# Shaping a minibinder for an AsnC-type protein

How can a small helical binder grip a surface where greasy side chains lie among charged ones? That is the problem posed by this site on an HTH asnC-type domain-containing protein: burying nonpolar surface pays, but burying a charge without a partner costs.

Target: MAPEQMAEGPENGAALPPTDSATTGPPPSPVLPPTGTLSASTGLAPSAGGALPPARPLDAIDQDILQMLQADGRASIRSVAERVHVSRANAYARINRLIDDGVIRGFGARVNHERAGQGTSAYITLKIVQNSWRTVREQLRQLPGASHIALVGGDFDVLLLVHTPDNRALREVVLTRLQAIPEVLSTRTLLVFEEEDLEPQG

Starting binder: MYDFYYRFAREMTDEELAEILEMARADGSESFVRMLENLLEAFERDPELRRKHAKMREELRAALREFRRRRRR

Structure prediction before any mutation:
Amino acid sequence: MAPEQMAEGPENGAALPPTDSATTGPPPSPVLPPTGTLSASTGLAPSAGGALPPARPLDAIDQDILQMLQADGRASIRSVAERVHVSRANAYARINRLIDDGVIRGFGARVNHERAGQGTSAYITLKIVQNSWRTVREQLRQLPGASHIALVGGDFDVLLLVHTPDNRALREVVLTRLQAIPEVLSTRTLLVFEEEDLEPQG
Amino acid sequence: MYDFYYRFAREMTDEELAEILEMARADGSESFVRMLENLLEAFERDPELRRKHAKMREELRAALREFRRRRRR
């Protein structure tokens, strides 16, 4: 395999290739709403309220329901209710609350990105202009192949995970798309050689 | 989310929906109001569910009208 130190173009001068890659697992896949089988209207659109009170604490039954649905989002209300020993009506009301409180953000497929044709993955660190997170975040949301972004503390400001079809597409993200963002001061690319999503235990 | 509510609406009997309605009337929170709205929407999307739950649909509508009235007082 090619040497790791060529994760990005040589002598970019900004970054050293890190050898202590983060042990953080890949971010969870974004939860996509299912194709509109339930409703054309989205009565559960989450609001981005900054002053809303915290969600209610989860009790043990809520936690069991959440674990079950994380493992199998297609579980029936019957199987959920039986597993946690409540009526179907009670289970339904609890799940509705978990969705309404934003604990459950949605349901979606878990994807093996390599088998889906996105066989080149990278974590990219960004340094950004002070107080520009909101602007940068919106631009990063538009990147094809971006699956996770985080504002972090430490030697850099943002951690981005991308999945791309090949090295050419990855270079397009780094050299064209990210560099077109004025608030991005520098980037460092950490090629992913192997990854594993840790599955919820069901 | 929308698939989730629809799947569960298909599984529920009128007796179970009546239990949900009873909980909503006892609690009255915005969360229960939204739950009833989502159920009603699921019934409207599927002619089979519309027929299966015809009486409960009317009770859900009546309860929603009542909840909306209370909020405007």

All structures and changes in binding here are predictions, not measurements. Each variant is built on the template, the best design so far, and compared with it. Mutated residues are always the binder's, and the partners they touch are the target's.

## 1. E11D/E19W

Q: The starting binder has no reliable pose, so Glu11 (helix 1) and Glu19 (helix 2) have no known partners. How does E11D/E19W fare?

A: It comes out behind in the prediction. A shorter acid and a large aromatic leave the binder still unplaced, so contacts offer no explanation.

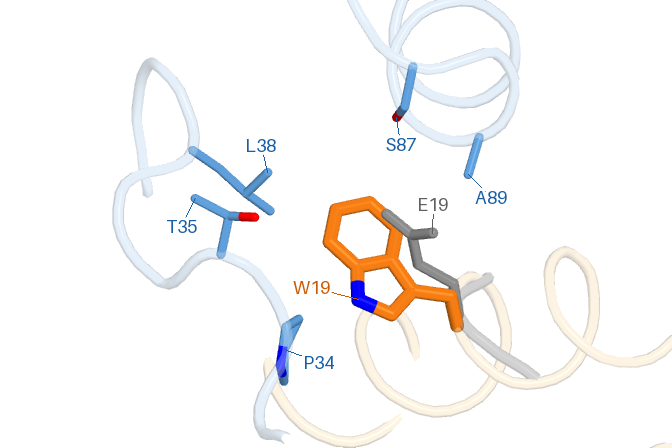
E19W near the target's Leu38, Ser87 and Ala89 (designs overlaid), with the old side chain gray, the new orange and target residues blue. The close-ups each come from a single predicted structure, whose polar contacts are dashed; the description keeps to bonds found in a majority of the models.

## 2. D3Q/F4M/M12K

Q: Asp3 and Phe4 in helix 1 and Met12 in the following loop also lack defined contacts. What does D3Q/F4M/M12K do?

A: The combination is computed to be unfavorable. Again, no dependable pose emerges to interpret.

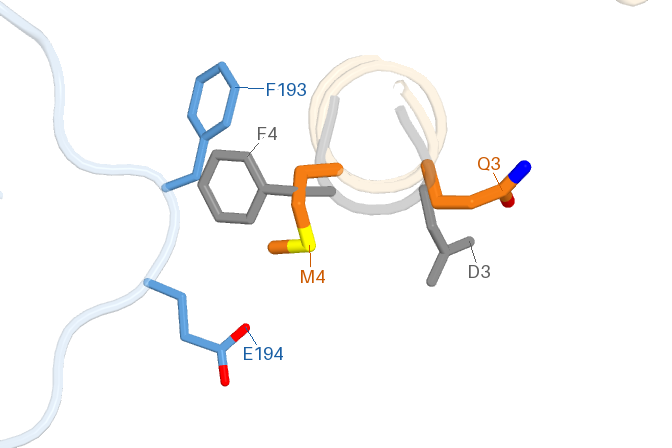
D3Q/F4M with the target's Phe193 and Glu194, designs overlaid.

## 3. D3M/M12Y

Q: What happens when D3M/M12Y gives two of those positions a nonpolar and an aromatic side chain?

A: This variant falls behind in the prediction too. Its placement stays uncertain, and the starting design remains the template.

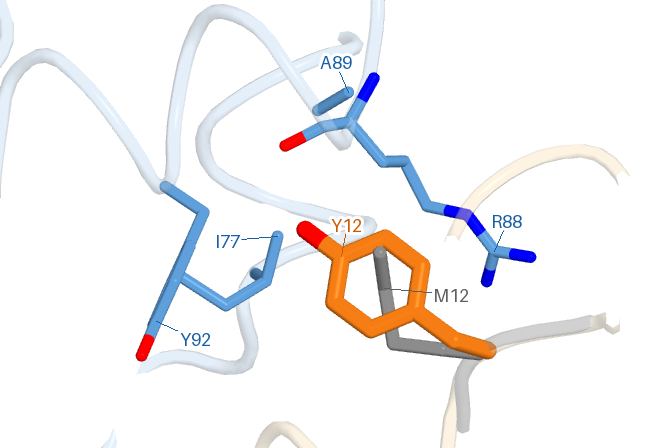
M12Y with the target's Ile77, Arg88, Ala89 and Tyr92, designs overlaid.

## 4. E11D/M12L

Q: Glu11 and Met12 have no established partners. How does E11D/M12L compare?

A: It comes out ahead in the prediction and becomes the template. A pose now appears, with Asp11 making a backbone hydrogen bond to Arg88 and Leu12 resting against Arg88 and Tyr92. Leucine plausibly suits the ring and arginine's nonpolar stem, although neither mutation is tested alone.

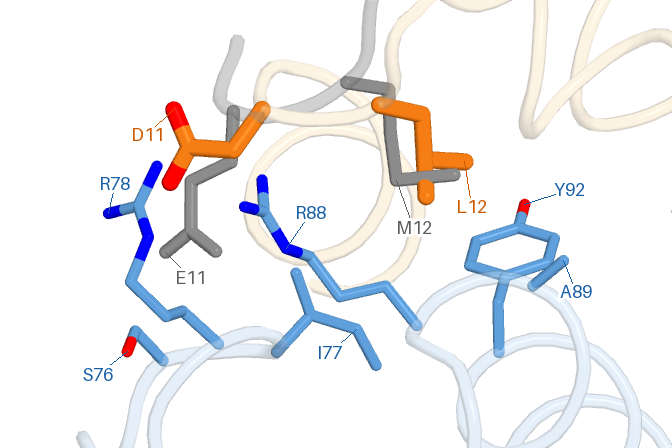
E11D/M12L with the target's Ile77, Arg88, Ala89 and Tyr92.

## 5. F8M/I20A/M23D

Q: Phe8 in helix 1 contacts Leu69, Ile77, Tyr92, Ile95 and Phe107. In helix 2, Ile20 touches Ala89 and Tyr92, and Met23 touches Ala89 and Ala93. What follows from F8M/I20A/M23D?

A: The set is computed to be favorable and is carried forward. Met8 keeps only Tyr92, Ala20 grazes both alanines, and Asp23 hydrogen-bonds to Asn90 while touching Ala93. As the binder shifts, its Phe4 leaves Phe107 for Tyr92, Ile95 and Asn96. Trimming bulk may allow a better seating, despite some lost contacts.

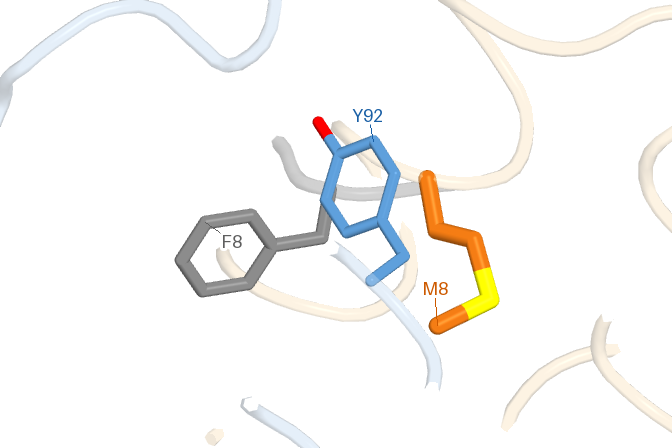
F8M with the target's Tyr92, designs overlaid.

## 6. M1F/D27F

Q: Met1, at the binder's tip, lies on Ile99, Gly106 and Phe107. Asp27 in helix 2 forms salt bridges with Arg56 and Arg97. What is the effect of M1F/D27F?

A: The prediction puts it ahead, making it the template. Phe1 keeps the old partners and adds Arg105. Phe27 covers Ala93, Arg94 and Arg97, with a backbone hydrogen bond to Arg56. The shifted pose also brings the binder's Ser31 to Asn96 and its Arg34 to Asn96 and Ile99. Added packing may outweigh the salt bridges, which are often worth little when exposed to water.

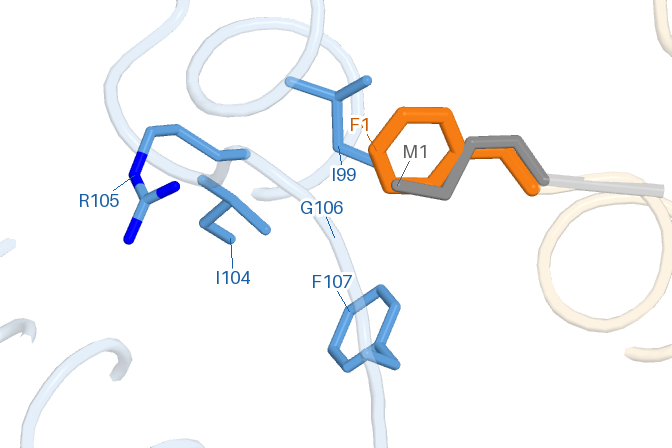
M1F with the target's Ile99, Arg105, Gly106 and Phe107.

## 7. F27Y/E30H/S31N

Q: Phe27 sits on Ala93, Arg94 and Arg97. In helix 3, Glu30 brushes Asp100 and Ser31 has a backbone hydrogen bond to Asn96. How does F27Y/E30H/S31N fare?

A: It is computed to be unfavorable. In a different pose, His30 and Asn31 both hydrogen-bond to Asp100, while Tyr27 keeps Arg56 and Arg97 but loses Ala93 and Arg94. The new polar contacts apparently do not repay the lost packing.

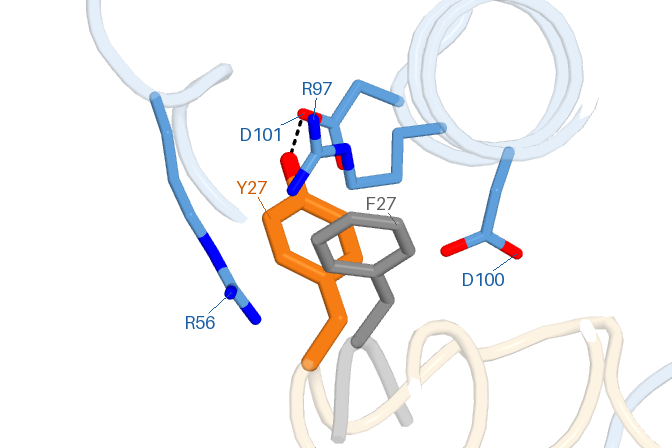
F27Y with the target's Arg56, Arg97 and Asp100, designs overlaid.

## 8. F27R/R34Y

Q: Phe27 lies against Arg97 and its neighbors, while Arg34 in helix 3 touches Asn96 and Ile99 and pairs with Asp100. Where does F27R/R34Y land?

A: It lands far behind in the prediction. With the binder reoriented, Arg27 forms a salt bridge to Asp100 but sits near the like-charged Arg97, and Tyr34 finds no lasting partner. Both repulsion and the loss of Arg34's contacts could contribute.

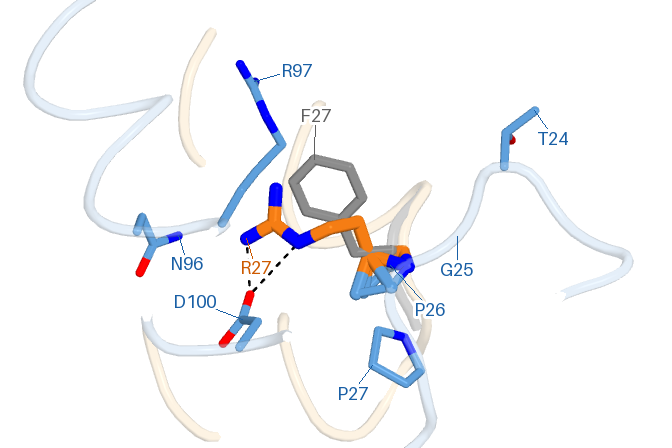
F27R with the target's Asn96, Arg97 and Asp100, designs overlaid.

## 9. M8I/L36A/K52R

Q: Met8 touches Tyr92, whereas Leu36 (helix 3) and Lys52 (helix 4) make no consistent target contact. What does M8I/L36A/K52R do?

A: It is computed to be strongly unfavorable. Ile8 still touches Tyr92, but the binder moves: its Arg7 loses a backbone hydrogen bond to Tyr92, and its Asp11 loses one to Arg88, along with packing on Tyr92. Branched isoleucine may fit less easily than methionine, or losing Leu36 may loosen the binder's fold.

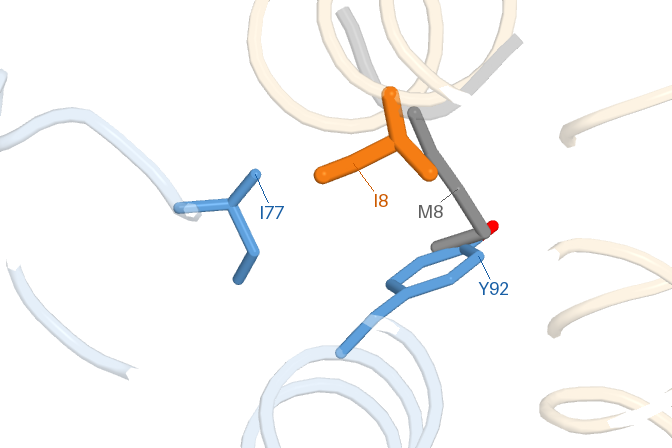
M8I with the target's Ile77 and Tyr92, designs overlaid.

## 10. F4H/M8Y

Q: Phe4 rests on Tyr92, Ile95, Asn96 and Ile99, and Met8 on Tyr92. How does F4H/M8Y compare?

A: The prediction leaves it far behind. His4 moves to Phe107 and the Gly73 backbone. Tyr8 hydrogen-bonds to the Ala75 backbone and contacts Ser76, Ile77, Tyr92 and Ile95, but the binder's Arg7 and Asp11 lose their hydrogen bonds to Tyr92. A bulkier position 8 and a more polar position 4 probably unseat helix 1.

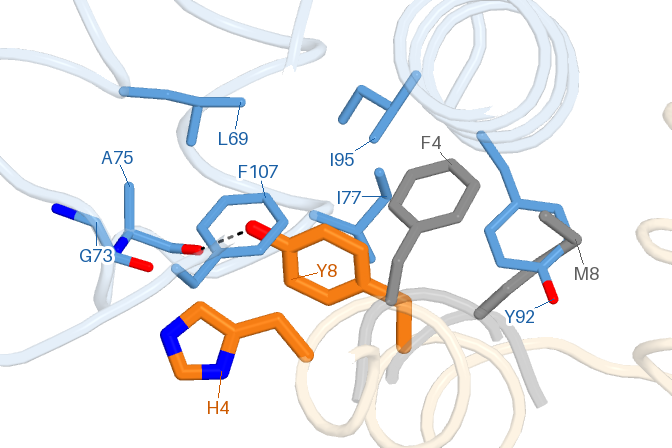
F4H/M8Y with the target's Gly73, Ala75, Tyr92 and Phe107, designs overlaid.

## 11. E19M/F27P

Q: Glu19 hydrogen-bonds to Ser87 and touches Ala89, while Phe27 covers Ala93, Arg94 and Arg97. What comes of E19M/F27P?

A: The pair is computed to be highly unfavorable. Met19 only skims Ala89, and Pro27 has no stable contact. The binder's Ser31 and Arg34 also come away from Asn96. Proline removes the ring and may distort helix 2, while methionine is a poor partner for a serine hydroxyl.

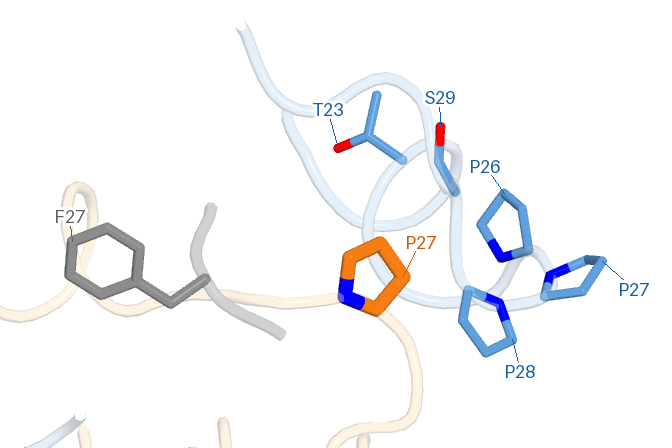
F27P with the target's Thr23, Pro26, Pro27 and Pro28, designs overlaid.

## 12. E30S/N38G/E44D

Q: In helix 3, Glu30 brushes Asp100, while Asn38 and Glu44 have no regular target partners. How does E30S/N38G/E44D fare?

A: This variant comes out ahead in the prediction and takes over as template. Ser30 hydrogen-bonds to Asp100, and a shift lets the binder's Ser31 backbone do so too. Replacing an acid beside an acid with a hydroxyl is a likely reason. Gly38 and Asp44 stay off the interface, and their share is unknown.

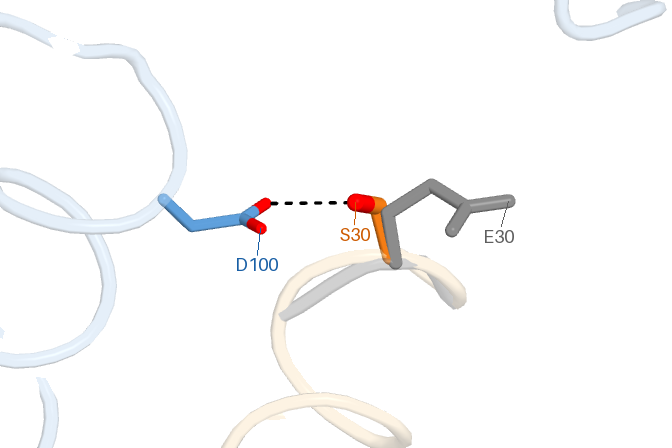
E30S with the target's Asp100, designs overlaid.

## 13. F4L/R7Q/S31P

Q: Phe4 spans Tyr92, Ile95, Asn96 and Ile99. Arg7 in helix 1 hydrogen-bonds to Tyr92 and the Ala75 backbone, and Ser31's backbone to Asn96 and Asp100. What does F4L/R7Q/S31P do?

A: It drops far behind in the prediction. In a new pose, Leu4 retains only Ile95 and Asn96, Gln7 bonds to Tyr92 without reaching Ala75, and Pro31 loses contact. Proline cannot donate a backbone hydrogen bond, and the shorter side chains probably add to the loss.

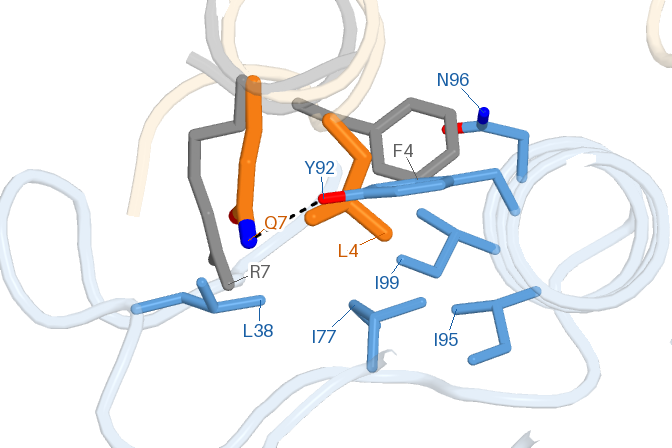
F4L/R7Q with the target's Ile77, Tyr92, Ile95 and Asn96, designs overlaid.

## 14. F4L/M8W

Q: Phe4 and Met8 share Tyr92 as a partner. What happens when F4L/M8W shrinks one and enlarges the other?

A: The exchange is computed to be strongly unfavorable. No reliable pose remains, so crowding by tryptophan and loss of Phe4's packing are only conjectures.

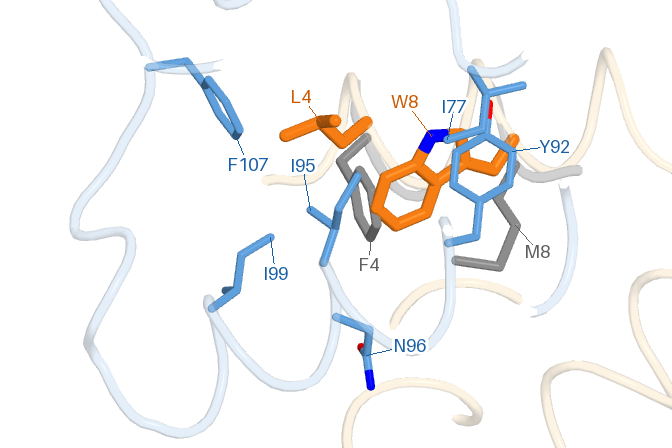
F4L/M8W with the target's Tyr92, Ile95, Asn96 and Ile99, overlaid on the template's pose.

## 15. D11F/S30Y/R34A

Q: Asp11 touches Ile77 and hydrogen-bonds to Arg88 and Tyr92. Ser30 and Arg34 both engage Asp100, with Arg34 also on Ile99. How does D11F/S30Y/R34A compare?

A: It trails by a wide margin in the prediction. The binder can no longer be placed with confidence, perhaps because polar anchors are removed in two regions at once.

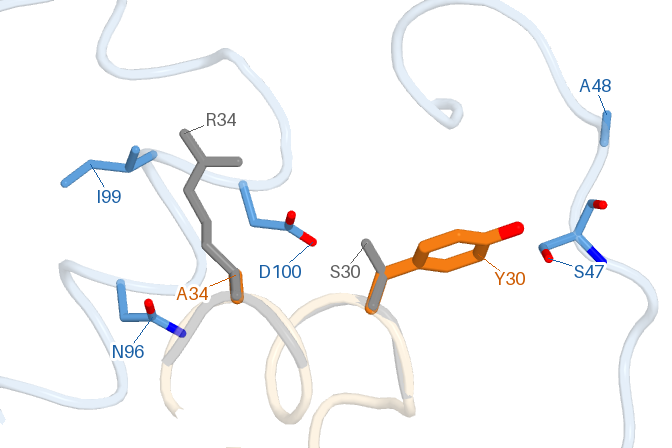
S30Y/R34A with the target's Asn96, Ile99 and Asp100, overlaid on the template's pose.

## 16. D11W/S30N/R34N

Q: Asp11 bonds to Arg88 and Tyr92, and Ser30 and Arg34 to Asp100. What is the effect of D11W/S30N/R34N?

A: The set is computed to be very unfavorable. In an altered pose, Trp11 keeps the backbone bond to Arg88 but trades Ile77 and Tyr92 for Ala2. Asn30 hardly reaches Asp100, and Asn34 hydrogen-bonds to it without a charge. Losing the salt bridge and the Tyr92 contacts plausibly explains the decline.

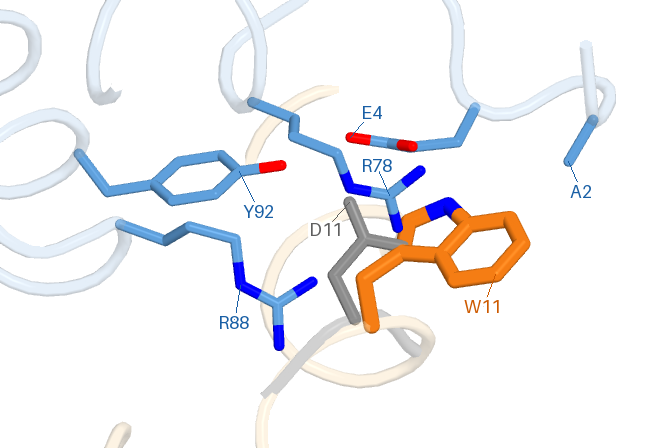
D11W with the target's Ala2, Arg88 and Tyr92, designs overlaid.

## The best design and its lessons

Variant 12 is the best overall, far ahead of the start in predicted binding and with a confidently modelled interface. It carries M1F/F8M/E11D/M12L/I20A/M23D/D27F/E30S/N38G/E44D.

Final binder: FYDFYYRMARDLTDEELAEALEDARAFGSSSFVRMLEGLLEAFDRDPELRRKHAKMREELRAALREFRRRRRR

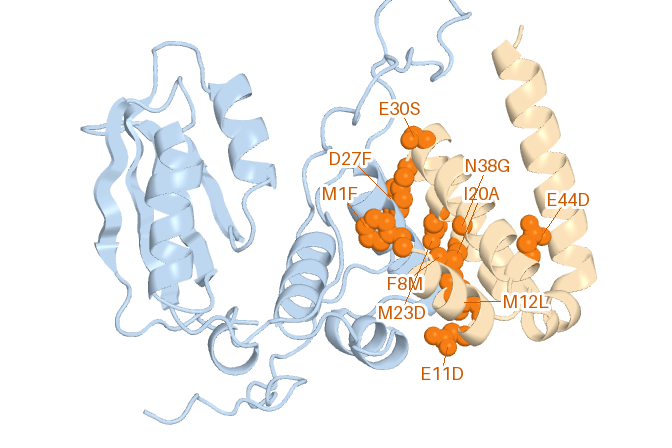
The final complex, with the target pale blue, the binder pale orange and side chains that differ from the start as orange spheres.

The predictions favor a binder that follows the target helix from Arg88 to Asp100, though grouped mutations make each positional preference an inference. Around the target's Tyr92, they favor the binder's aromatic Phe4, flexible Met8 and aliphatic Leu12, with Arg7 and Asp11 supplying hydrogen bonds. Two more binder rings extend the packing: Phe1 on Ile99 and Phe107, and Phe27 on Ala93 and the Arg94 and Arg97 side chains.

Polar partners complete both ends. The binder's Glu16, Glu19 and Asp23 meet the target's Arg88, Ser87 and Asn90, respectively, with small Ala20 against Ala89. At the target's Asp100, the favored arrangement is a small hydroxyl at binder position 30, a free backbone NH at 31 and a positive Arg34.

The predictions argue against replacing Phe4 or Phe27, large rings at binder positions 8 and 11, proline at 27 or 31, and like charges facing the target's Arg97 or Asp100.